# Side-chain changes in a nanobody modelled against transthyretin-like protein 46

The target was transthyretin-like protein 46 from Chromadorea.

Target sequence: MKLLLCALLLAGATFAFRTQSTGVKGKLVCGNKPAVGVQLKLFDEDNGPDPDDVLDQKETDNEGNFLLSGSSMELTPIDPELRIIHDCLDHGNPCQREWVIRIPSKYITNGPEVKEVMDLGVLNLEIELDNESRSCAQ

Starting nanobody, numbered sequentially along the chain: EVKLVESGGGLVQPGGSLRLSCAASGFTFRFYEMGWYRQTPGKQRDLVADILSGGITLYGDSVKGRFTISRDNTKNTVYLQMNSLKPEDTAVYYCAAKSFKSGGELYWGQGTQVTVSS

Here is the predicted structure of the unmutated complex.
């Protein structure tokens, strides 16, 4: 009984040690207007672009605010990215603009409870990033 | 089975206060992001307040400074303290829970009515 109980406690500690979590928040605007309903996905890049790599998915609220957080049980360090899919200054293009923002390792917590969230502040989606892409997902 | 049960709604006069509670069961509460949303007829649900497993919070701009979200991991309960209530706060308030797992599913309570009227 004591050996079985010790084994269960050790297994629980190993589980928590393997969990990594991260978070990101901010506010999106398009010029001087809130960017409402903007699609946001938080990915772990190390697992590839598979749907199972999604740590969190939300839309901006009525004021353009967002808070995403998620965790993964991985043996290797996670490589989280925030992807922002939007149509600010899109000139009628049927494929939306996509921003990819890598989350620094400073904001990765060892464990399931996020210790610190990366705050992006207010981002104006009118900015044209040299490396931005298009997403035609329907 | 995930279960979220809201309570504490009711009729209150402008300037008054209410405290909403959401009792949660069927999951490991301390690891879940919890939140309060509200909905008026004909409109989408709006974020009121959000709280991560570690206690980090986000508020909708219209409630910041008046409402406070908190959680008690020993009672598996999330709270919304609503002060300085206004008629525009009238809505059905929903408790929500989001899994910490990849792709996190969102679970909803049945809602509690808050009416701010003289």
């Amino acid at each position: 009984m004591k050996l079985l109980l010790c084994a269960l406690l050790l297994a629980g500690a190993t589980f928590a040690f393997r969990t990594q979590s991260t978070g990101v928040k901010g506010k999106l605007v398009c010029g001087n207007k809130p960017a409402v309903g903007v699609q946001l996905k938080l990915f772990d890049e190390d697992n590839g672009p598979d749907p199972d790599d999604v740590l969190d998915q939300k839309e901006t609220d009525n004021e353009g605010n967002f808070l995403l957080s998620g965790s993964s049980m991985e043996l290797t360090p996670i490589d989280p990215e925030l992807r922002i899919i939007h149509d600010c200054l899109d000139h009628g293009n049927p494929c939306q603009r996509e921003w990819v923002i890598r989350i620094p390792s400073k904001y990765i917590t060892n464990g399931p409870e996020v210790k610190e969230v990366m705050d992006l502040g207010v981002l104006n989606l009118e900015i044209e990033l040299d490396n931005e892409s298009r997403s035609c997902a329907q | 089975e995930v279960k979220l049960v809201e309570s504490g709604g009711g009729l209150v006069q402008p300037g008054g206060s209410l405290r909403l509670s959401c009792a949660a069961s069927g999951f490991t509460f301390r690891f879940y992001e919890m939140g309060w949303y509200r909905q008026t007829p004909g409109k989408q649900r709006d974020l009121v307040a959000d709280i991560l497993s570690g206690g980090i919070t986000l508020y909708g701009d219209s409630v910041k400074g008046r409402f406070t979200i908190s959680r008690d991991n020993t009672k598996n309960t999330v709270y919304l303290q609503m002060n300085s209530l206004k008629p525009e706060d009238t809505a059905v308030y929903y408790c929500a829970a989001k899994s910490f797992k990849s792709g996190g599913e969102l679970y909803w309570g049945q809602g509690t009515q808050v009416t701010v009227s003289s």

All structures and binding effects described here were computed, and none of the binders was made or assayed.

## 1. S102T

S102T was predicted to render the binder more potent at binding the target. In CDR3, Ser102 had hydrogen-bonded to the backbone of target Asp52 and Val54. Threonine kept only the bond to Val54 but also packed against that residue, plausibly through its added methyl group. Binder Ile56 gained a contact with target Val114. This design became the baseline.

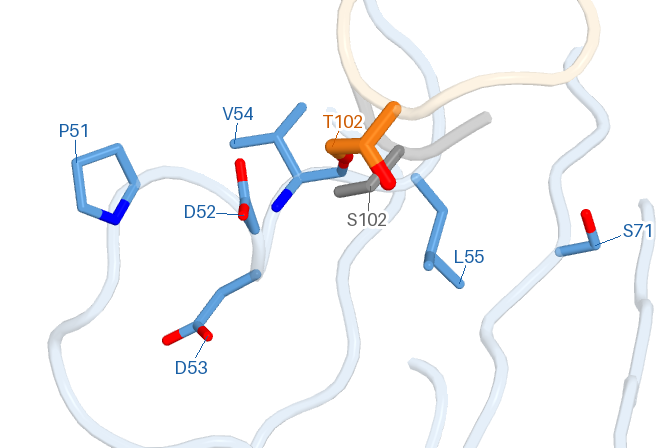
S102T near target Asp52 and Val54, with the old side chain in gray, the new one in orange and target residues in blue. Dashes in these pictures mark polar contacts in a single prediction; the discussion ignores those that don't recur across predictions.

## 2. E33Q

The predicted result of E33Q was much poorer binding. Glu33 in CDR1 had formed a salt bridge with target Lys58, while lying near the like-charged target Asp56. With glutamine, similar in size but neutral, the binder could not be placed reliably, suggesting that the attraction had outweighed the repulsion. The change was dropped.

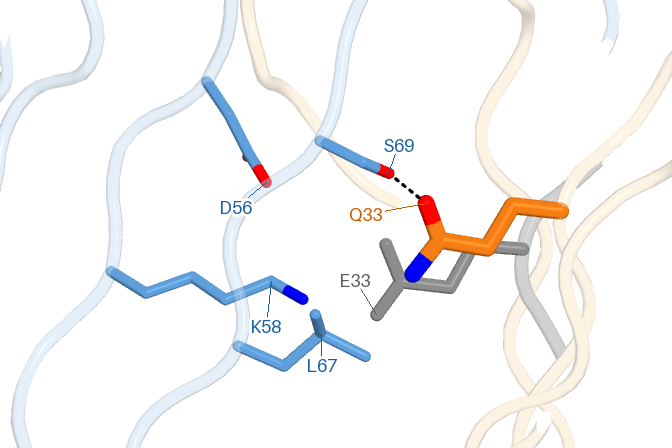
E33Q beside target Asp56 and Lys58.

## 3. L58V/T102P

The L58V/T102P variant looked like a far worse binder than the baseline when modelled. No dependable binding mode emerged. Valine may have shortened the reach of CDR2 toward target Asn65, Phe66 and Leu67, and proline could not donate a hydrogen bond to target Val54. The two effects were not separable, and neither change was kept.

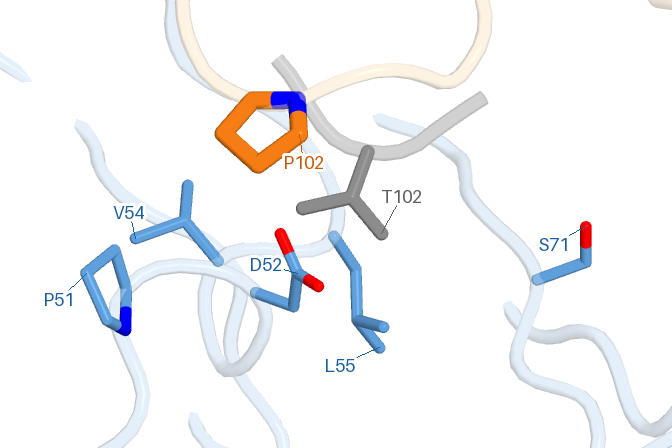
T102P overlaid on the baseline pose, near target Val54 and Leu55.

## 4. R30H/I56W

With R30H/I56W, binding was expected to be much poorer. Binder Arg30 had formed a salt bridge with target Glu113, and binder Ile56 had rested against the target loop from Val114 to Val117. The variant's placement was uncertain. Either the largely neutral histidine or the bulky tryptophan could have been responsible, and the baseline stood.

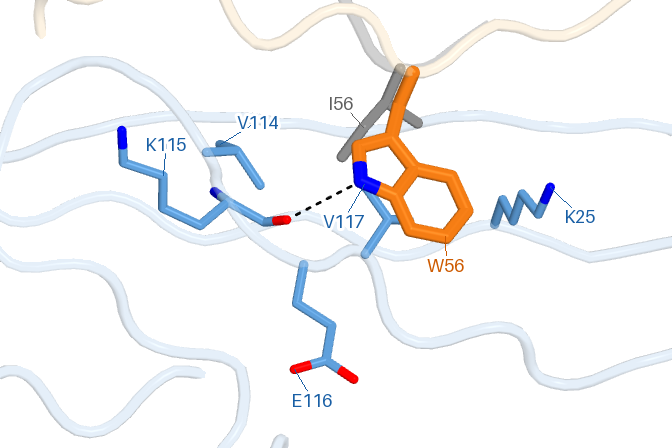
I56W beside target Lys25 and the loop from Val114 to Val117.

## 5. D50L/I56F

The D50L/I56F variant was predicted to bind less strongly. At binder position 50, a salt bridge with target Lys58 gave way to nonpolar contact with target Leu67. Binder Phe56 still met target Lys115, Glu116 and Val117 but lost Val114. The cost could not be assigned to either change, and both were discarded.

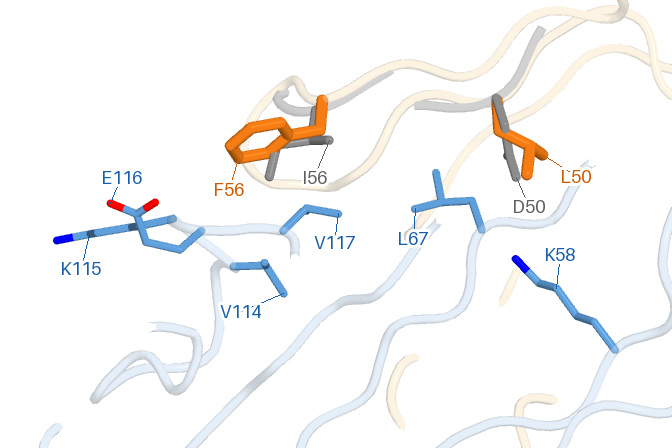
D50L/I56F with target Lys58, Leu67 and Val114 to Val117.

## 6. E33Q/L58H

E33Q/L58H rendered the binder far less potent in the prediction. The complex was poorly defined. Glutamine again removed the charge that paired with target Lys58, and a polar ring replaced the leucine lying against target Asn65, Phe66 and Leu67. Because E33Q alone had been very damaging, this design said little about histidine. The baseline was retained.

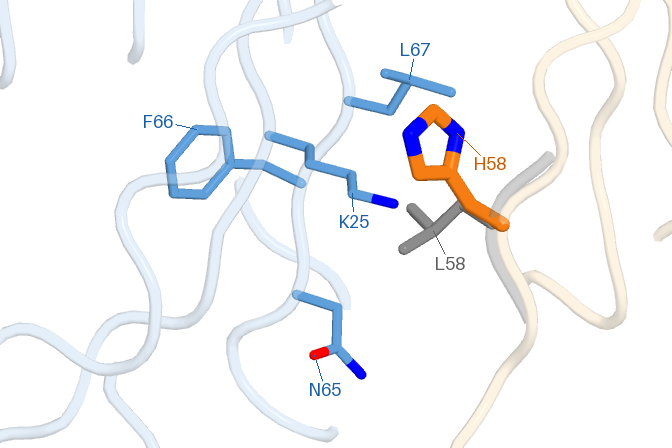
L58H superimposed on the baseline pose, with target Asn65, Phe66 and Leu67.

## 7. L58P

For L58P, the computed outcome was much poorer binding. No reliable arrangement of the two proteins was found. Proline probably could not reproduce leucine's contacts with target Asn65, Phe66 and Leu67, and may also have distorted the binder backbone. Leucine was kept.

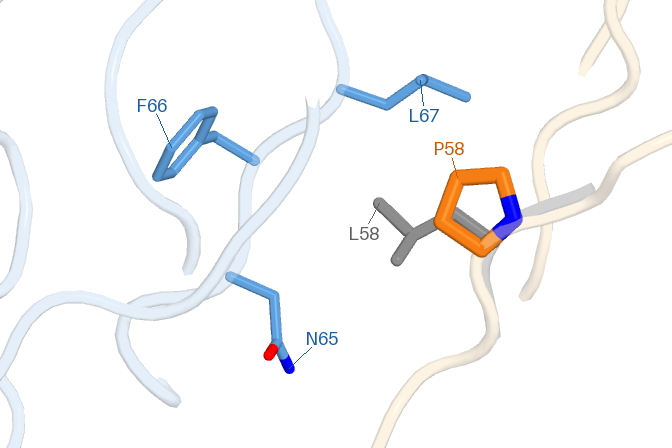
L58P laid onto the baseline pose, beside target Asn65, Phe66 and Leu67.

## 8. S53G/F100K

The modelled S53G/F100K variant looked like a better binder than the baseline. Phe100 in CDR3 had only grazed target Ser71. Lysine formed a salt bridge with target Asp56 and hydrogen bonds to the backbone and side chain of target Ser69, despite approaching the like-charged target Lys58. In CDR2, Ser53 had brushed target Pro112 and Glu113, and glycine kept only faint contact with the latter.

Elsewhere, binder Asp50 lost its salt bridge with target Lys58, and binder Thr102 its packing against target Val54. The new polar contacts offered a plausible explanation for the gain, although neither change was examined alone. Both entered the baseline.

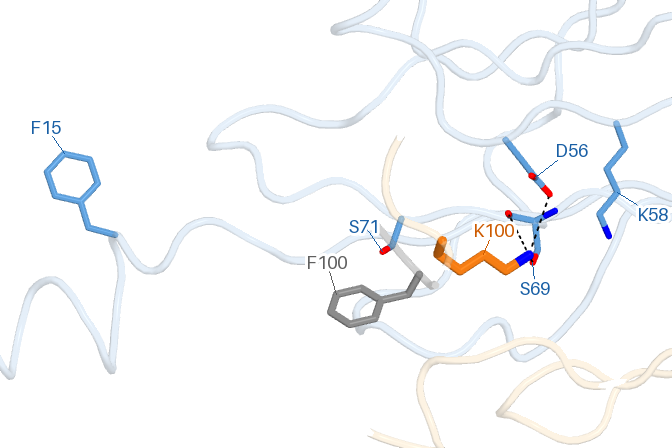
F100K among target Asp56, Lys58, Ser69 and Ser71.

## 9. T102I

With T102I, predicted binding was far poorer. Binder Thr102 by then made only marginal contact with target Pro51 and Val54, whereas isoleucine lay against target Val54 and Leu55. This added packing did not explain the decline, which may have reflected a preference for a small, hydroxyl-bearing side chain. Threonine was retained.

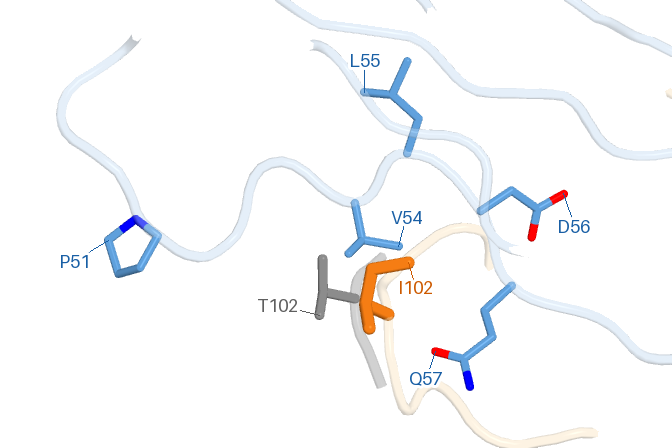
T102I near target Pro51, Val54 and Leu55.

## 10. T57F

The T57F variant was expected to bind much less strongly. Thr57 in CDR2 had been just within reach of target Lys25 and Leu67, and with phenylalanine the binder's position became uncertain. Such light contacts did not account for the loss, though the large ring might have disturbed CDR2 itself. The change was not carried forward.

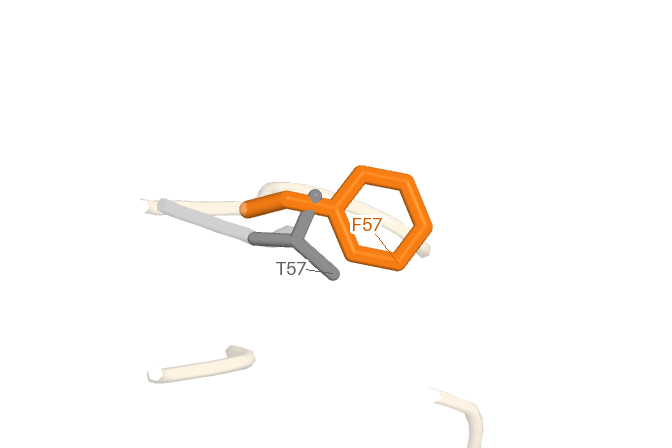
T57F, with no target residue near enough to be drawn.

## 11. L58I

L58I was computed to render the binder far less potent. Although isoleucine matches leucine in size, no trustworthy complex was obtained. Branching closer to the backbone may have spoiled the fit against target Asn65, Phe66 and Leu67, implying that shape mattered beyond hydrophobicity. The baseline was unchanged.

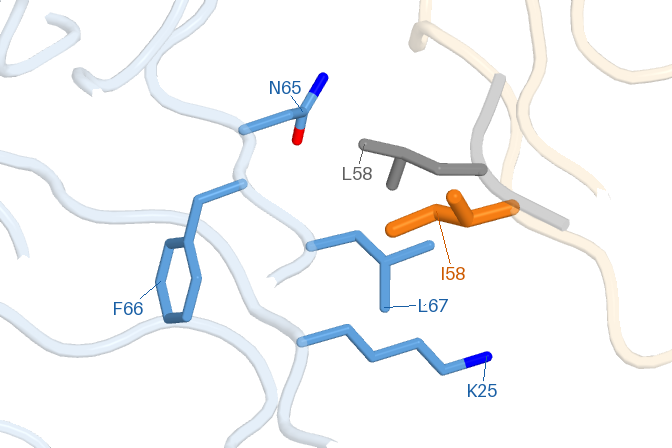
L58I beside target Lys25, Asn65, Phe66 and Leu67.

## 12. G53Y/T102V

The net prediction for G53Y/T102V was much poorer binding. Both positions had been in only slight contact with the target. Tyrosine now leaned on target Glu113, and valine on target Val54 and Leu55, but binder Phe31 and Leu52 lost their contacts with target Pro112 and Ser69, respectively. Valine echoed the earlier isoleucine, although its share of the loss was unknown. Both changes were dropped.

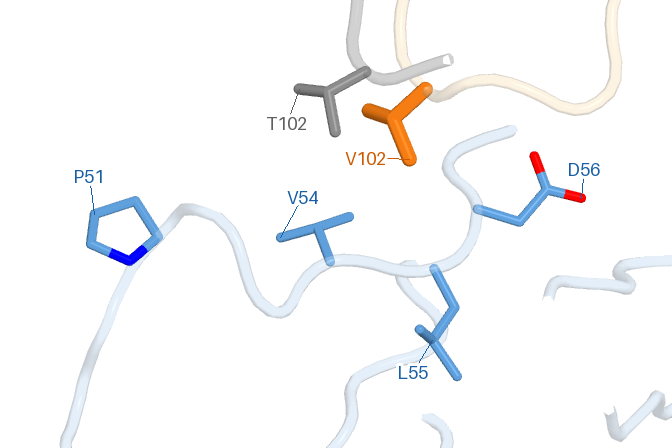
T102V near target Val54 and Leu55.

## 13. E33R

In the model, the E33R variant looked like a far worse binder than the baseline. It had no well-defined position on the target. Arginine might have complemented target Asp56, but it replaced the acidic partner of target Lys58 with a like charge. Together with E33Q, this suggested a need for negative charge, and binder Glu33 stayed.

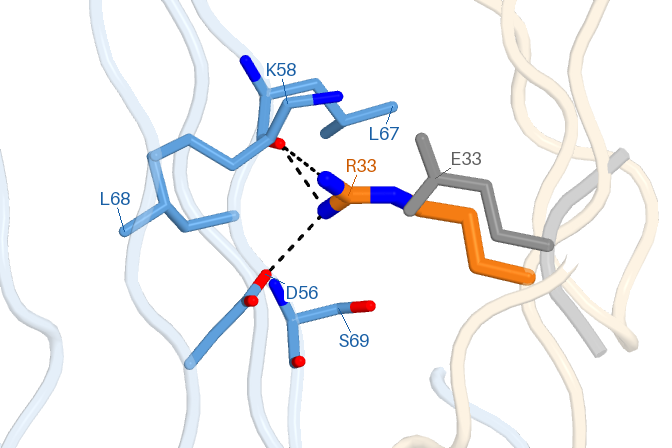
E33R with target Asp56, Lys58 and Leu67.

## 14. K98R

With K98R, binding was predicted to be better. Lys98 in CDR3 had formed a salt bridge with target Asp56 and a hydrogen bond to the backbone of target Gln57. Arginine lost both while remaining against the like-charged target Lys58, and binder Lys100 lost its bond to the side chain of target Ser69. The contacts therefore left the improvement unexplained. This design became the baseline.

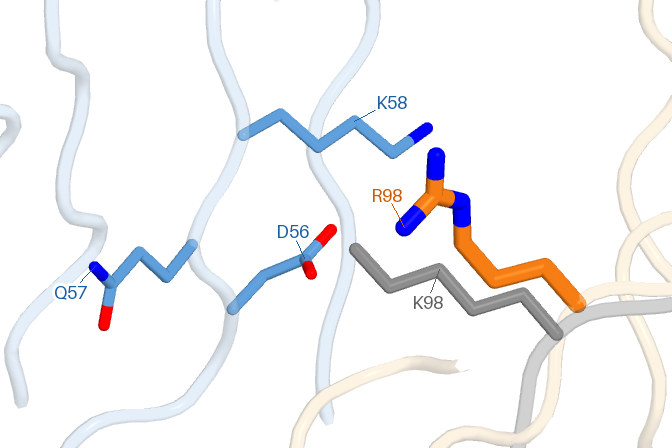
K98R beside target Asp56, Gln57 and Lys58.

## 15. L52W/R98Y

The L52W/R98Y variant was predicted to bind much less strongly. Binder Leu52 had sat against target Leu67 and Ser69, and binder Arg98 against target Lys58. With aromatic rings at both positions, no credible complex emerged. Crowding at either site was a possible cause, and neither change was kept.

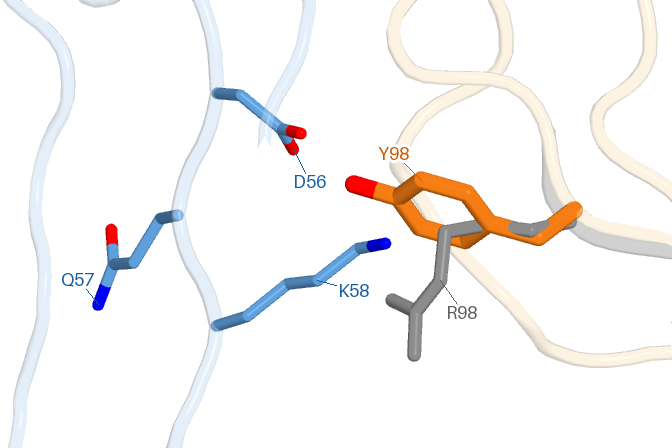
R98Y overlaid on the baseline pose, near target Asp56, Gln57 and Lys58.

## Best design and target preferences

Design 14, carrying S53G/K98R/F100K/S102T, was the best overall and was predicted to bind far better than the starting nanobody, with a confidently modelled interface.

Final sequence: EVKLVESGGGLVQPGGSLRLSCAASGFTFRFYEMGWYRQTPGKQRDLVADILGGGITLYGDSVKGRFTISRDNTKNTVYLQMNSLKPEDTAVYYCAARSKKTGGELYWGQGTQVTVSS

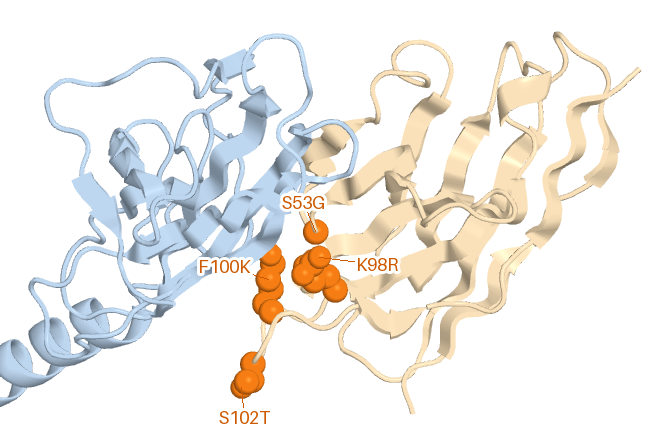
The final complex, with the target in pale blue, the binder in pale orange and side chains that differ from the start as orange spheres.

The predictions favored a binder that met the target's strands with paired charges and closely fitting aliphatic side chains. The clearest requirements were an acidic residue at binder position 33, facing target Lys58, and leucine at 58, against target Asn65, Phe66 and Leu67. In CDR3, they favored arginine at 98 and the small, polar threonine at 102. Binder Lys100, paired with target Asp56, was favored in combination with binder Gly53.

Other contacts supported the final model but were never probed singly. Binder Leu52 lay against target Leu67 and Ser69, and binder Ile56 against target Val117. Binder Arg30 and Asp61 formed salt bridges with target Glu113 and Lys27, respectively, and binder Asp46 hydrogen-bonded to target Asn62.

The predictions disfavored neutralizing or reversing the binder's charge at 33, reshaping Leu58 even conservatively, and placing isoleucine at 102 or phenylalanine at 57. Designs that added an aromatic ring at 52, 53, 56 or 98 also fared worse, though always alongside a second change.